A nanobody against bacterial dihydrofolate reductase

A leucine on an outward-facing strand lay at the center of this site on bacterial dihydrofolate reductase, with a phenylalanine and a valine on the adjacent strand and glutamates to either side. Every effect on binding described here was predicted from computed structures, and nothing was measured.

Target sequence: MIGLIVARSKNNVIGKNGNIPWKIKGEQKQFRELTTGNVVIMGRKSYEEIGHPLPNRMNIVVSTTTEYQGDNLVSVKSLEDALLLAKGRDVYISGGYGLFKEALQIVDKMYITEVDLNIEDGDTFFPEFDINDFEVLIGETLGEEVKYTRTFYVRKNELSRFWI

Starting nanobody: QVQLVESGGGLVQAGGSLRLSCAASESISSFYSVGWFRQAPGPEREFVATIILRDGSPYYRNSVKGRFTISRDNAKNTVYLQMNNMKPEDTAVYYCAANLGGPSPYEEDYDYWGQGTQVTVSS

Predicted complex (target, then binder):
């Protein structure tokens, strides 16, 4: 299974000045629960923002410039190579923009958290995609001061994916 | 041999409420998710709702969001579907289903199925 996980603002912002422009208690719980014991694929900039491999999961960093290796940490030069390395495992692509843009063509499932904020001067946005390619399931609305809604997208017609 | 048994179906007037139960023969924590499907007269089972058993996260078909609530009781090995503000179009046989491979709106992704319980909403 190839999955994607992202949180975005009402105005589609996923980043500002190299950072996530909000701090929301408990928002990261879904990411941890889904990715623990599985594979996380991220770009170099996203990995460097975290600063360390995420524990209890395989970390694959896509980078053409910097190599990474360590316990549960490896780098590859492309998303295609990352997917080949993770073949047979559940995979979660966690950003940034470039990987999301590539991944949108191939993901089976997307976990998108809709954060109830408008972000002024955001500089990184989630790529456009055809919502009609997916069934959309509506999850919980959570949060105290800042509300966020879990949504789950499942690609329609799995068989047509295999016929291309 | 996993067995799922639905109960709580019946006749209700439009605007009324019913609560369905899905009892499992073994711990529900052995599944990734448990969901509800329904079949009106016609060929296909329609997704209603699913719950991820590890963290209790629910997901709904858009047409039932806000009216239906899926929940679990791990101690009783039971998943519930609370159905409020029911409409005649909710009339169907409701099936409980479980899978090991993650939440899905597609019946072919579910490995274990109950026998179904009839729900009828009169106008």
């Amino acid at each position: 299974m190839i999955g994607l996980i992202v949180a975005r603002s009402k105005n589609n912002v996923i980043g500002k000045n190299g950072n996530i422009p909000w701090k929301i208690k408990g928002e990261q719980k879904q990411f941890r629960e889904l990715t623990t014991g599985n594979v996380v694929i991220m770009g170099r900039k996203s990995y460097e923002e975290i600063g360390h491999p995420l524990p209890n999961r395989m970390n694959i960093v896509v980078s053409t410039t910097t190599e990474y290796q360590g316990d549960n940490l490896v780098s590859v030069k492309s998303l295609e190579d990352a997917l080949l390395l993770a073949k047979g495992r559940d995979v979660y692509i966690s950003g940034g923009y470039g990987l999301f843009k590539e991944a949108l063509q191939i993901v089976d499932k997307m976990y998108i958290t809709e954060v109830d904020l408008n972000i002024e001067d955001g500089d990184t946005f989630f790529p456009e995609f055809d919502i009609n390619d997916f069934e959309v399931l509506i999850g919980e609305t959570l949060g105290e001061e800042v509300k966020y809604t879990r949504t789950f997208y499942v690609r329609k017609n799995e068989l047509s994916r295999f016929w291309i | 041999q996993v067995q799922l048994v639905e109960s709580g179906g019946g006749l209700v007037q439009a605007g009324g409420s019913l609560r369905l139960s899905c009892a499992a023969s073994e711990s529900i924590s052995s599944f990734y998710s448990v969901g509800w499907f329904r079949q009106a007269p016609g060929p296909e089972r329609e997704f209603v709702a699913t719950i991820i058993l590890r963290d209790g996260s629910p997901y709904y078909r858009n047409s039932v969001k806000g009216r239906f609530t899926i929940s679990r009781d791990n101690a009783k090995n039971t998943v519930y579907l609370q159905m409020n503000n029911m409409k005649p179009e909710d009339t169907a046989v409701y099936y409980c289903a479980a899978n090991l491979g993650g939440p899905s709106p597609y019946e072919e992704d579910y490995d274990y199925w109950g026998q179904g319980t009839q729900v009828t909403v009169s106008s």

Residues were numbered sequentially along each chain, without an antibody numbering scheme. In the starting model, the nanobody's Phe47, Tyr59 and Pro105 surrounded that leucine, target Leu137, while its Tyr60 formed a backbone hydrogen bond with target Ile138. Each mutant carried two nanobody mutations and was compared with the parent sequence, meaning the best design up to that point.

Mutant 1. Changing tyrosine 32 to valine in CDR1 and proline 105 to alanine in CDR3 was predicted to impair binding severely. Tyr32 had only grazed target Leu34, whereas Pro105 had rested on target Glu135, Leu137 and Val154. The mutant could not be placed reliably on the target. Losing the proline's ring may have cost both packing and loop rigidity, though the two mutations could not be separated.

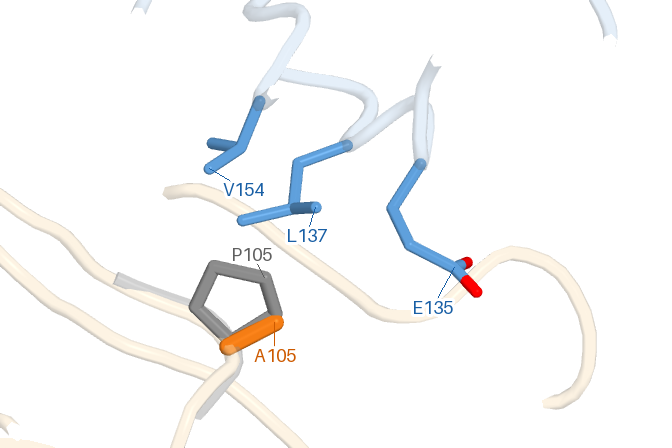
Proline 105 to alanine, overlaid on the parent's pose by target Glu135, Leu137 and Val154, with the old side chain gray, the new one orange and the target's residues blue. In every panel, a dashed line is a polar contact in that particular model; some don't hold up in repeat predictions, and the text doesn't count them.

Mutant 2. With serine 57 to asparagine in CDR2 and proline 103 to leucine in CDR3, the design outperformed the parent sequence in silico. Ser57 had brushed target Glu140, and Asn57 made no lasting contact. Leu103 gave up the proline's backbone hydrogen bond to target Lys109, but kept target Phe152 and also reached Leu137. Better coverage of this hydrophobic pair was a plausible cause. Both mutations were carried into the new parent sequence.

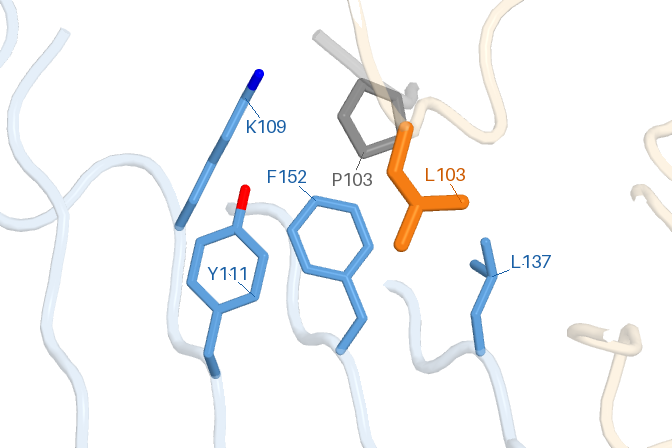
Proline 103 to leucine, with target Lys109, Tyr111, Leu137 and Phe152.

Mutant 3. Arginine 54 to histidine in CDR2, together with proline 105 to tryptophan, scored far below the parent sequence. Arg54 had no consistent partner, while Pro105 lay against target Leu137 and Val154. No trustworthy pose emerged, perhaps because an indole was too large for the space the proline had occupied.

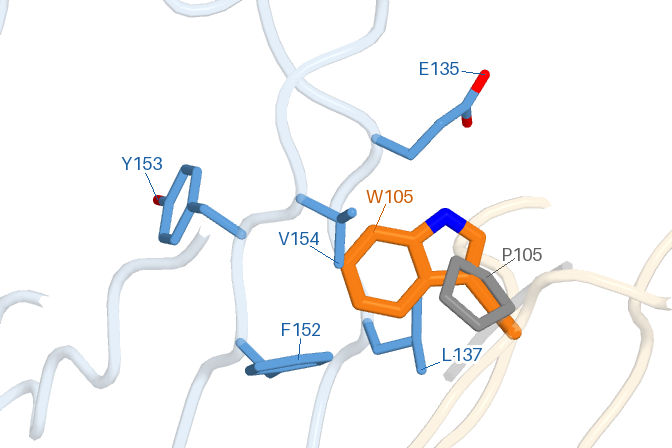
Proline 105 to tryptophan, overlaid on the parent's pose near target Glu135, Leu137, Phe152 and Val154.

Mutant 4. The pairing of proline 58 to alanine in CDR2 and serine 104 to aspartate in CDR3 underperformed in silico. Ala58 kept the proline's contact with target Glu140 and added a backbone hydrogen bond to it. Ser104 had skimmed target Leu137 and Phe152, whereas Asp104 formed a salt bridge with target Lys109. Binder Asn62 reached target Ile138, but binder Leu103 lost Leu137. The new polar bonds apparently did not repay that lost hydrophobic packing.

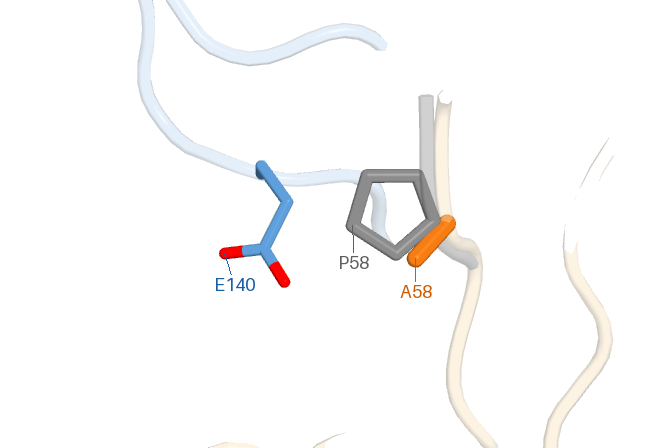
Proline 58 to alanine, beside target Glu140.

Mutant 5. Mutating proline 58 to asparagine and tyrosine 59 to isoleucine, both in CDR2, was predicted to destabilize the complex greatly. Tyr59 had spread across target Leu137, Gly139, Arg150 and Phe152, while Ile59 retained only Leu137 and Phe152. Hydrogen bonds from Asn58 to target Glu140 and from the Leu103 backbone to target Lys109 did not compensate. A short, branched side chain probably could not cover the surface as the flat ring had.

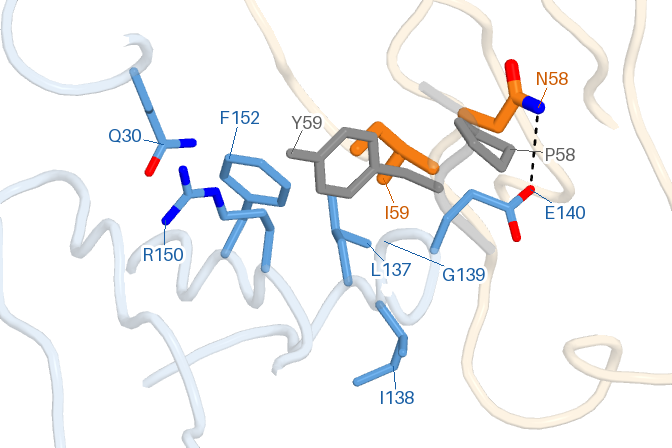
Proline 58 to asparagine and tyrosine 59 to isoleucine, with target Leu137, Gly139, Glu140, Arg150 and Phe152.

Mutant 6. A design with proline 58 to lysine and, in CDR3, tyrosine 106 to phenylalanine scored far below the parent sequence. Pro58 had sat against target Glu140. Tyr106 had lain on target Glu135 and Val154 and hydrogen bonded to the backbone of Arg155. The nanobody shifted position and neither new residue held a stable contact, so the lysine found no salt bridge with Glu140. The contacts did not reveal which mutation caused the shift.

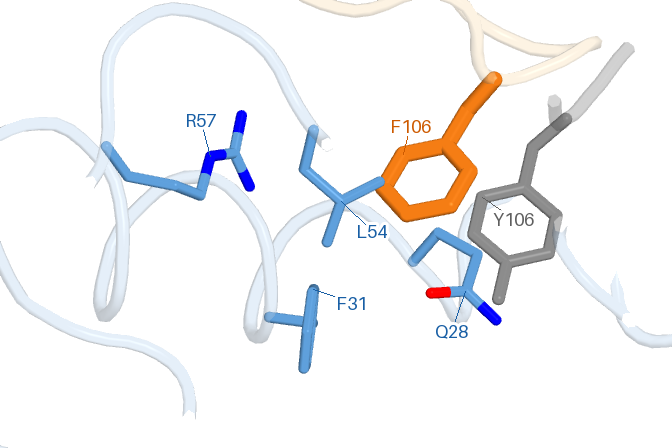
Tyrosine 106 to phenylalanine, with the parent overlaid on the mutant's pose near target Gln28, Phe31, Leu54 and Arg57.

Mutant 7. Arginine 54 to glycine with tyrosine 106 to leucine scored level with the parent sequence, which was retained. Position 54 had no regular partner before or after. Leu106 lost the hydrogen bond to target Arg155 but still covered Glu135 and Val154. Binder Pro105 picked up target Glu135, and binder Tyr59 lost target Arg150. The tyrosine's hydrogen bond therefore seemed dispensable when packing was preserved.

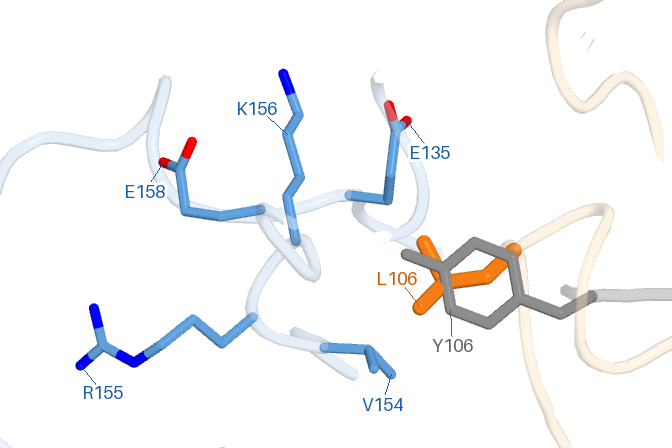
Tyrosine 106 to leucine, with target Glu135, Val154 and Arg155.

Mutant 8. Combining tyrosine 59 to tryptophan with proline 105 to glutamine was predicted to impair binding heavily. Both original residues had pressed on target Leu137, and the mutant yielded no dependable pose. A larger ring at 59 or a flexible, polar side chain at 105 could each have spoiled that fit.

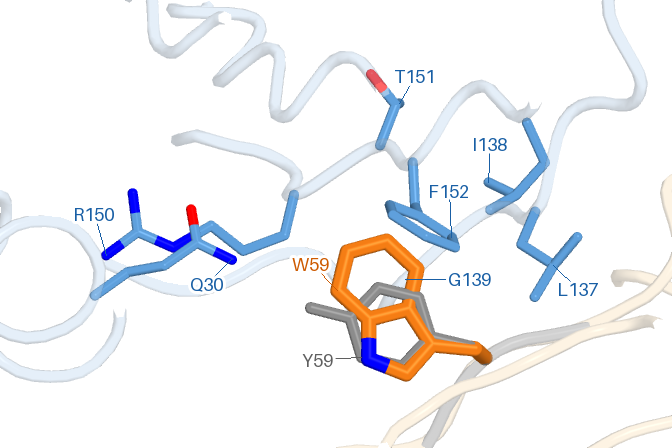
Tyrosine 59 to tryptophan, overlaid on the parent's pose by target Leu137, Gly139, Arg150 and Phe152.

Mutant 9. Tyrosine 59 to proline plus leucine 103 to methionine underperformed by a wide margin in silico. Tyr59 and Leu103 had shared target Leu137 and Phe152, and without them the placement of the nanobody was uncertain. Methionine was the milder substitution. Proline was the likelier problem, since it removed the aromatic ring and constrained the backbone next to binder Tyr60, which paired with the target's strand.

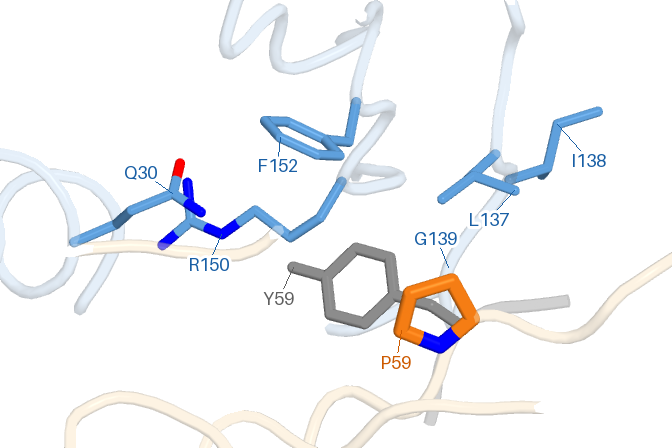
Tyrosine 59 to proline, with target Gln30, Leu137, Gly139, Arg150 and Phe152.

Mutant 10. Introducing arginine 54 to tyrosine and serine 104 to arginine was predicted to destabilize the complex severely. Arg54 had lacked a fixed partner, and Ser104 had only lightly touched target Leu137 and Phe152. The model did not settle on a pose. A long, positive side chain at 104 may have been crowded there, and possibly repelled by target Lys109.

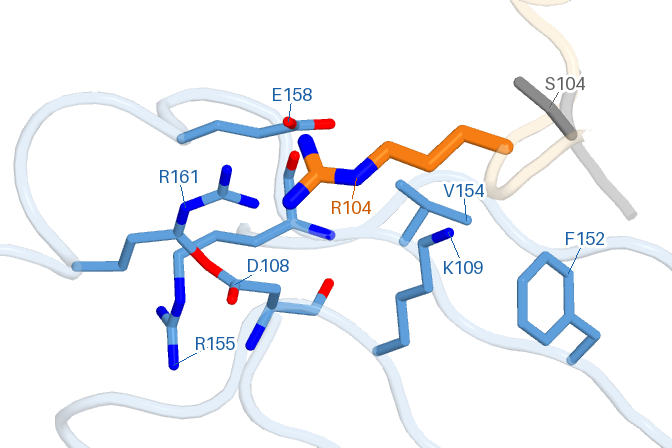
Serine 104 to arginine, overlaid on the parent's pose near target Asp108, Lys109, Phe152 and Val154.

Mutant 11. The design bearing arginine 54 to lysine and leucine 103 to tyrosine scored below the parent sequence. Lys54, like the arginine, made no sustained contact. Tyr103 met target Leu137 and Phe152 just as the leucine had, and binder Pro105 gained target Glu135. These contacts did not explain the decline, although a rigid ring may have fitted less snugly than leucine.

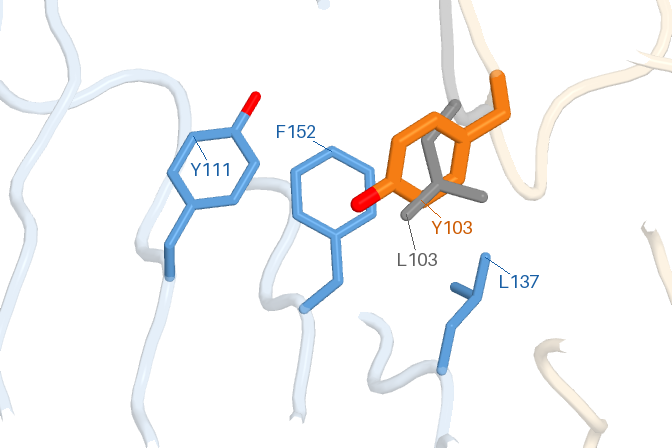
Leucine 103 to tyrosine, with target Tyr111, Leu137 and Phe152.

Mutant 12. In CDR3, glutamate 107 to proline and glutamate 108 to serine were together predicted to improve binding. Neither glutamate had engaged the target consistently. Pro107 now lay against target Trp163, and Ser108 brushed target Ser160. Binder Tyr106 also reached Ser160, and binder Asn62 met target Ile138. Proline rings often stack well on tryptophan, and shedding negative charge near target Glu135 may have helped too. This mutant became the parent sequence.

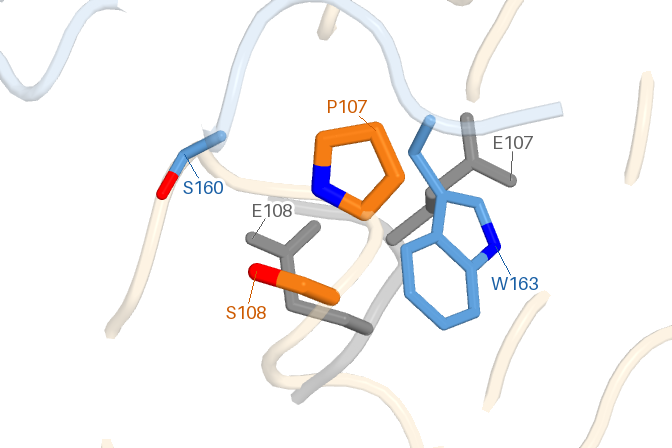
Glutamate 107 to proline and glutamate 108 to serine, with target Ser160 and Trp163.

Mutant 13. Arginine 54 to histidine with proline 105 to valine underperformed the new parent sequence in silico. In that parent, Arg54 formed a salt bridge with target Glu33, which His54 merely grazed. Val105 kept the proline's contacts with target Glu135, Leu137 and Val154. Further along the loop, however, Tyr106 traded target Glu135 for Asn157, and Pro107 left target Trp163. This suggested that Pro105 also helped position its neighbors.

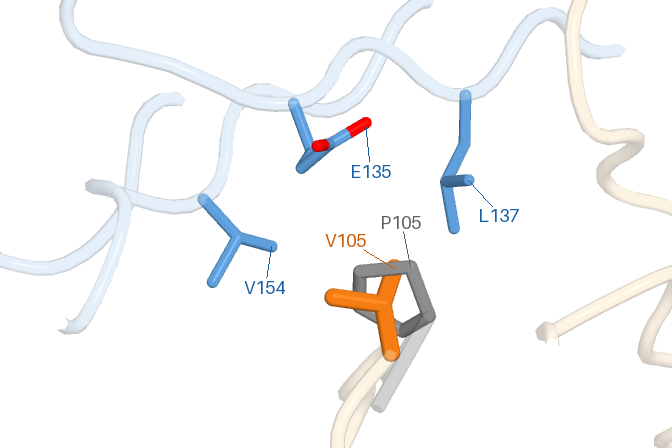
Proline 105 to valine, with target Glu135, Leu137 and Val154.

Mutant 14. Proline 58 to asparagine and leucine 103 to asparagine were jointly predicted to impair binding. Asn58 stayed against target Glu140, as the proline had. Asn103 kept target Phe152 but lost Leu137, while binder Tyr59 gained target Ile138 and Phe152. Asparagine is close to leucine in size, but its polar amide was probably a poor match for this nonpolar patch.

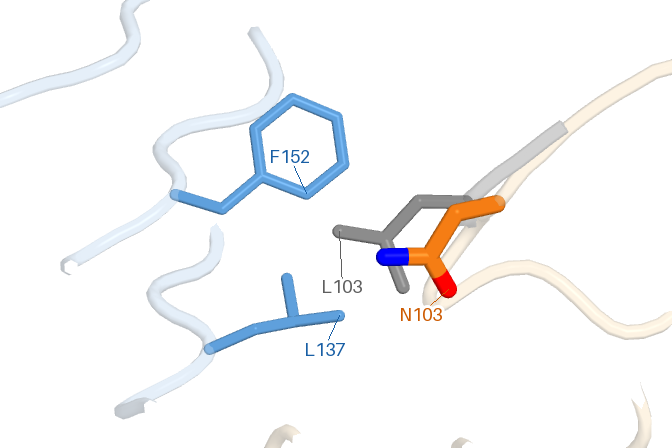
Leucine 103 to asparagine, with target Leu137 and Phe152.

Mutant 15. For arginine 54 to glycine with tyrosine 106 to arginine, predicted binding was essentially unchanged, and the parent sequence stayed. Gly54 gave up the salt bridge with target Glu33. Arg106 kept target Val154 and the hydrogen bond to the Arg155 backbone, but lost Glu135 and Ser160. Binder Pro107 lost target Trp163, while binder Arg61 gained a salt bridge with target Glu135. Either the gain offset the losses, or these outer contacts individually mattered little.

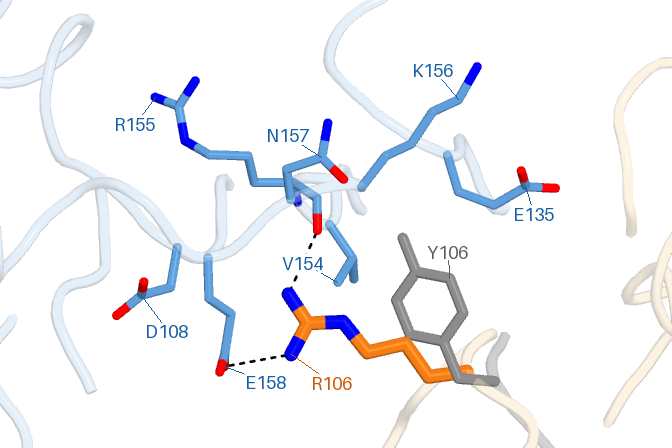
Tyrosine 106 to arginine, with target Glu135, Val154, Arg155 and Asn157.

Mutant 16. Tyrosine 59 to arginine, paired with leucine 103 to glycine, scored far below the parent sequence. Tyr59 had covered target Leu137 and Gly139, and Leu103 had covered Leu137 and Phe152. No credible pose was found. Putting a charge at one position and removing the side chain at the other probably left the hydrophobic center poorly covered.

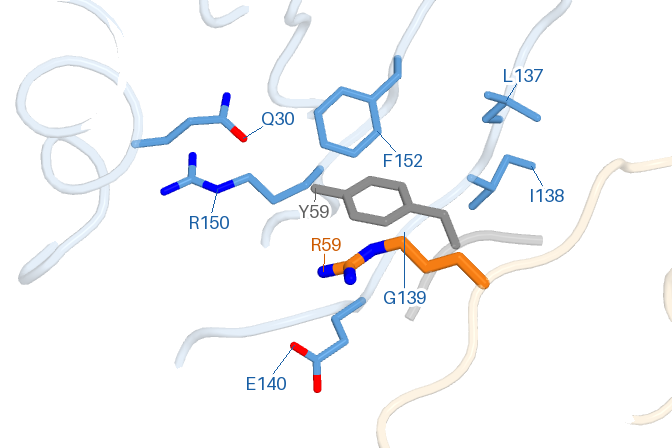
Tyrosine 59 to arginine, with target Leu137, Gly139, Glu140, Arg150 and Phe152.

Mutant 17. With serine 104 to arginine and serine 108 to alanine, the design underperformed badly in silico. Arg104 still grazed target Phe152 but lost the serine's light touch on Leu137, and Ala108 lost the faint contact with target Ser160. Such small changes did not account for so large a drop, though the result echoed mutant 10, which also carried Arg104.

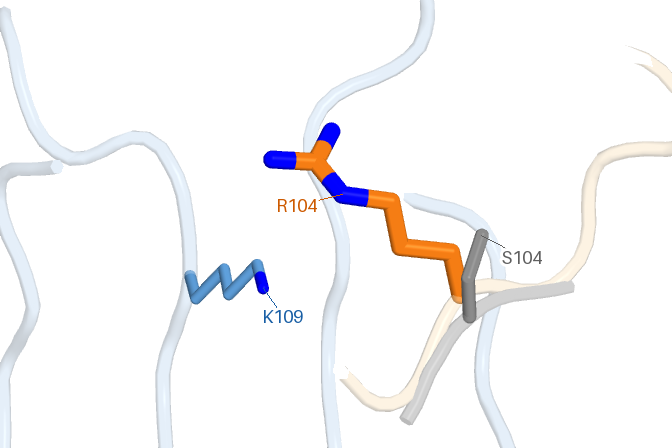
Serine 104 to arginine, beside target Lys109.

Mutant 18. Serine 104 to asparagine with proline 107 to glycine was predicted to destabilize the complex. Asn104 brushed target Lys109 and Phe152, where the serine had brushed Leu137 and Phe152. Gly107 kept only a faint contact with target Trp163, and binder Tyr59 gained target Ile138. Glycine offered the tryptophan no ring to pack against and may have loosened the loop, but the asparagine could also have contributed.

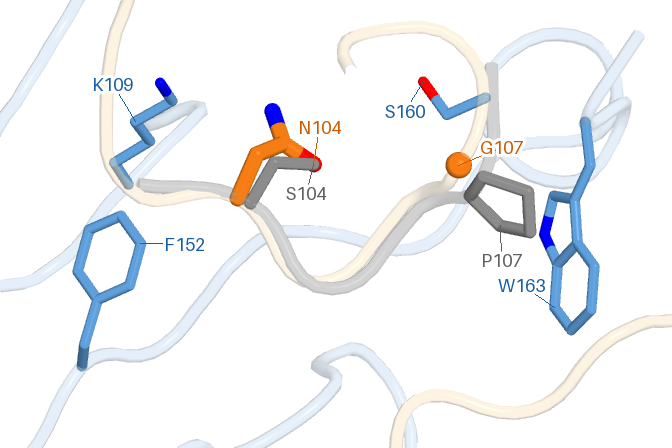
Serine 104 to asparagine and proline 107 to glycine, with target Lys109, Phe152, Ser160 and Trp163.

The best design was mutant 12, which carried serine 57 to asparagine, proline 103 to leucine, glutamate 107 to proline and glutamate 108 to serine. It scored far above the starting nanobody, although its interface was predicted with only moderate confidence.

Final nanobody: QVQLVESGGGLVQAGGSLRLSCAASESISSFYSVGWFRQAPGPEREFVATIILRDGNPYYRNSVKGRFTISRDNAKNTVYLQMNNMKPEDTAVYYCAANLGGLSPYPSDYDYWGQGTQVTVSS

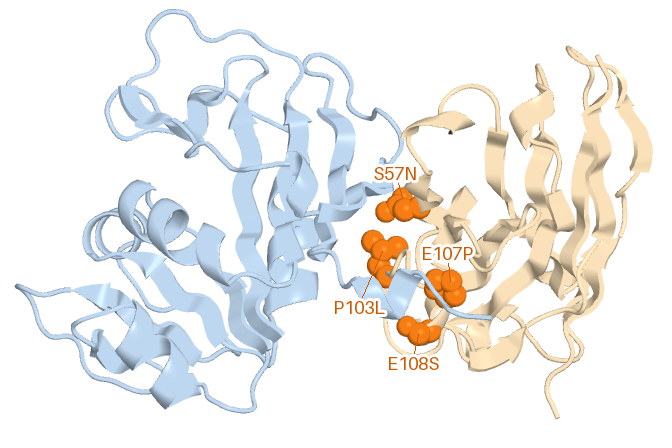
The final complex, with the target pale blue, the nanobody pale orange and the side chains that differ from the start shown as orange spheres.

Because the mutations came in pairs, the preferences at single positions were inferences. The predictions favored close, nonpolar coverage of target Leu137, Phe152 and Val154. On the nanobody, this meant Phe47, a flat tyrosine ring at 59, a medium aliphatic leucine at 103 and a compact, rigid proline at 105. Alongside them, Tyr60 paired its backbone with target Ile138, and Pro58 rested on target Glu140. Every mutant that replaced Pro58, Tyr59, Leu103, Ser104 or Pro105 scored below its parent sequence.

At the edge of the site, the predictions favored proline at binder position 107, against target Trp163, and serine at 108, over the original glutamates. Position 106 tolerated leucine or arginine, both of which kept contact with target Val154. Position 54 tolerated glycine in those same mutants, so its salt bridge with target Glu33 appeared optional.

The changes to avoid, according to the models, were bulky or polar residues at binder position 105, anything larger than serine at 104, and loss of the tyrosine at 59. Added hydrogen bonds and salt bridges did not rescue mutants that gave up packing around target Leu137.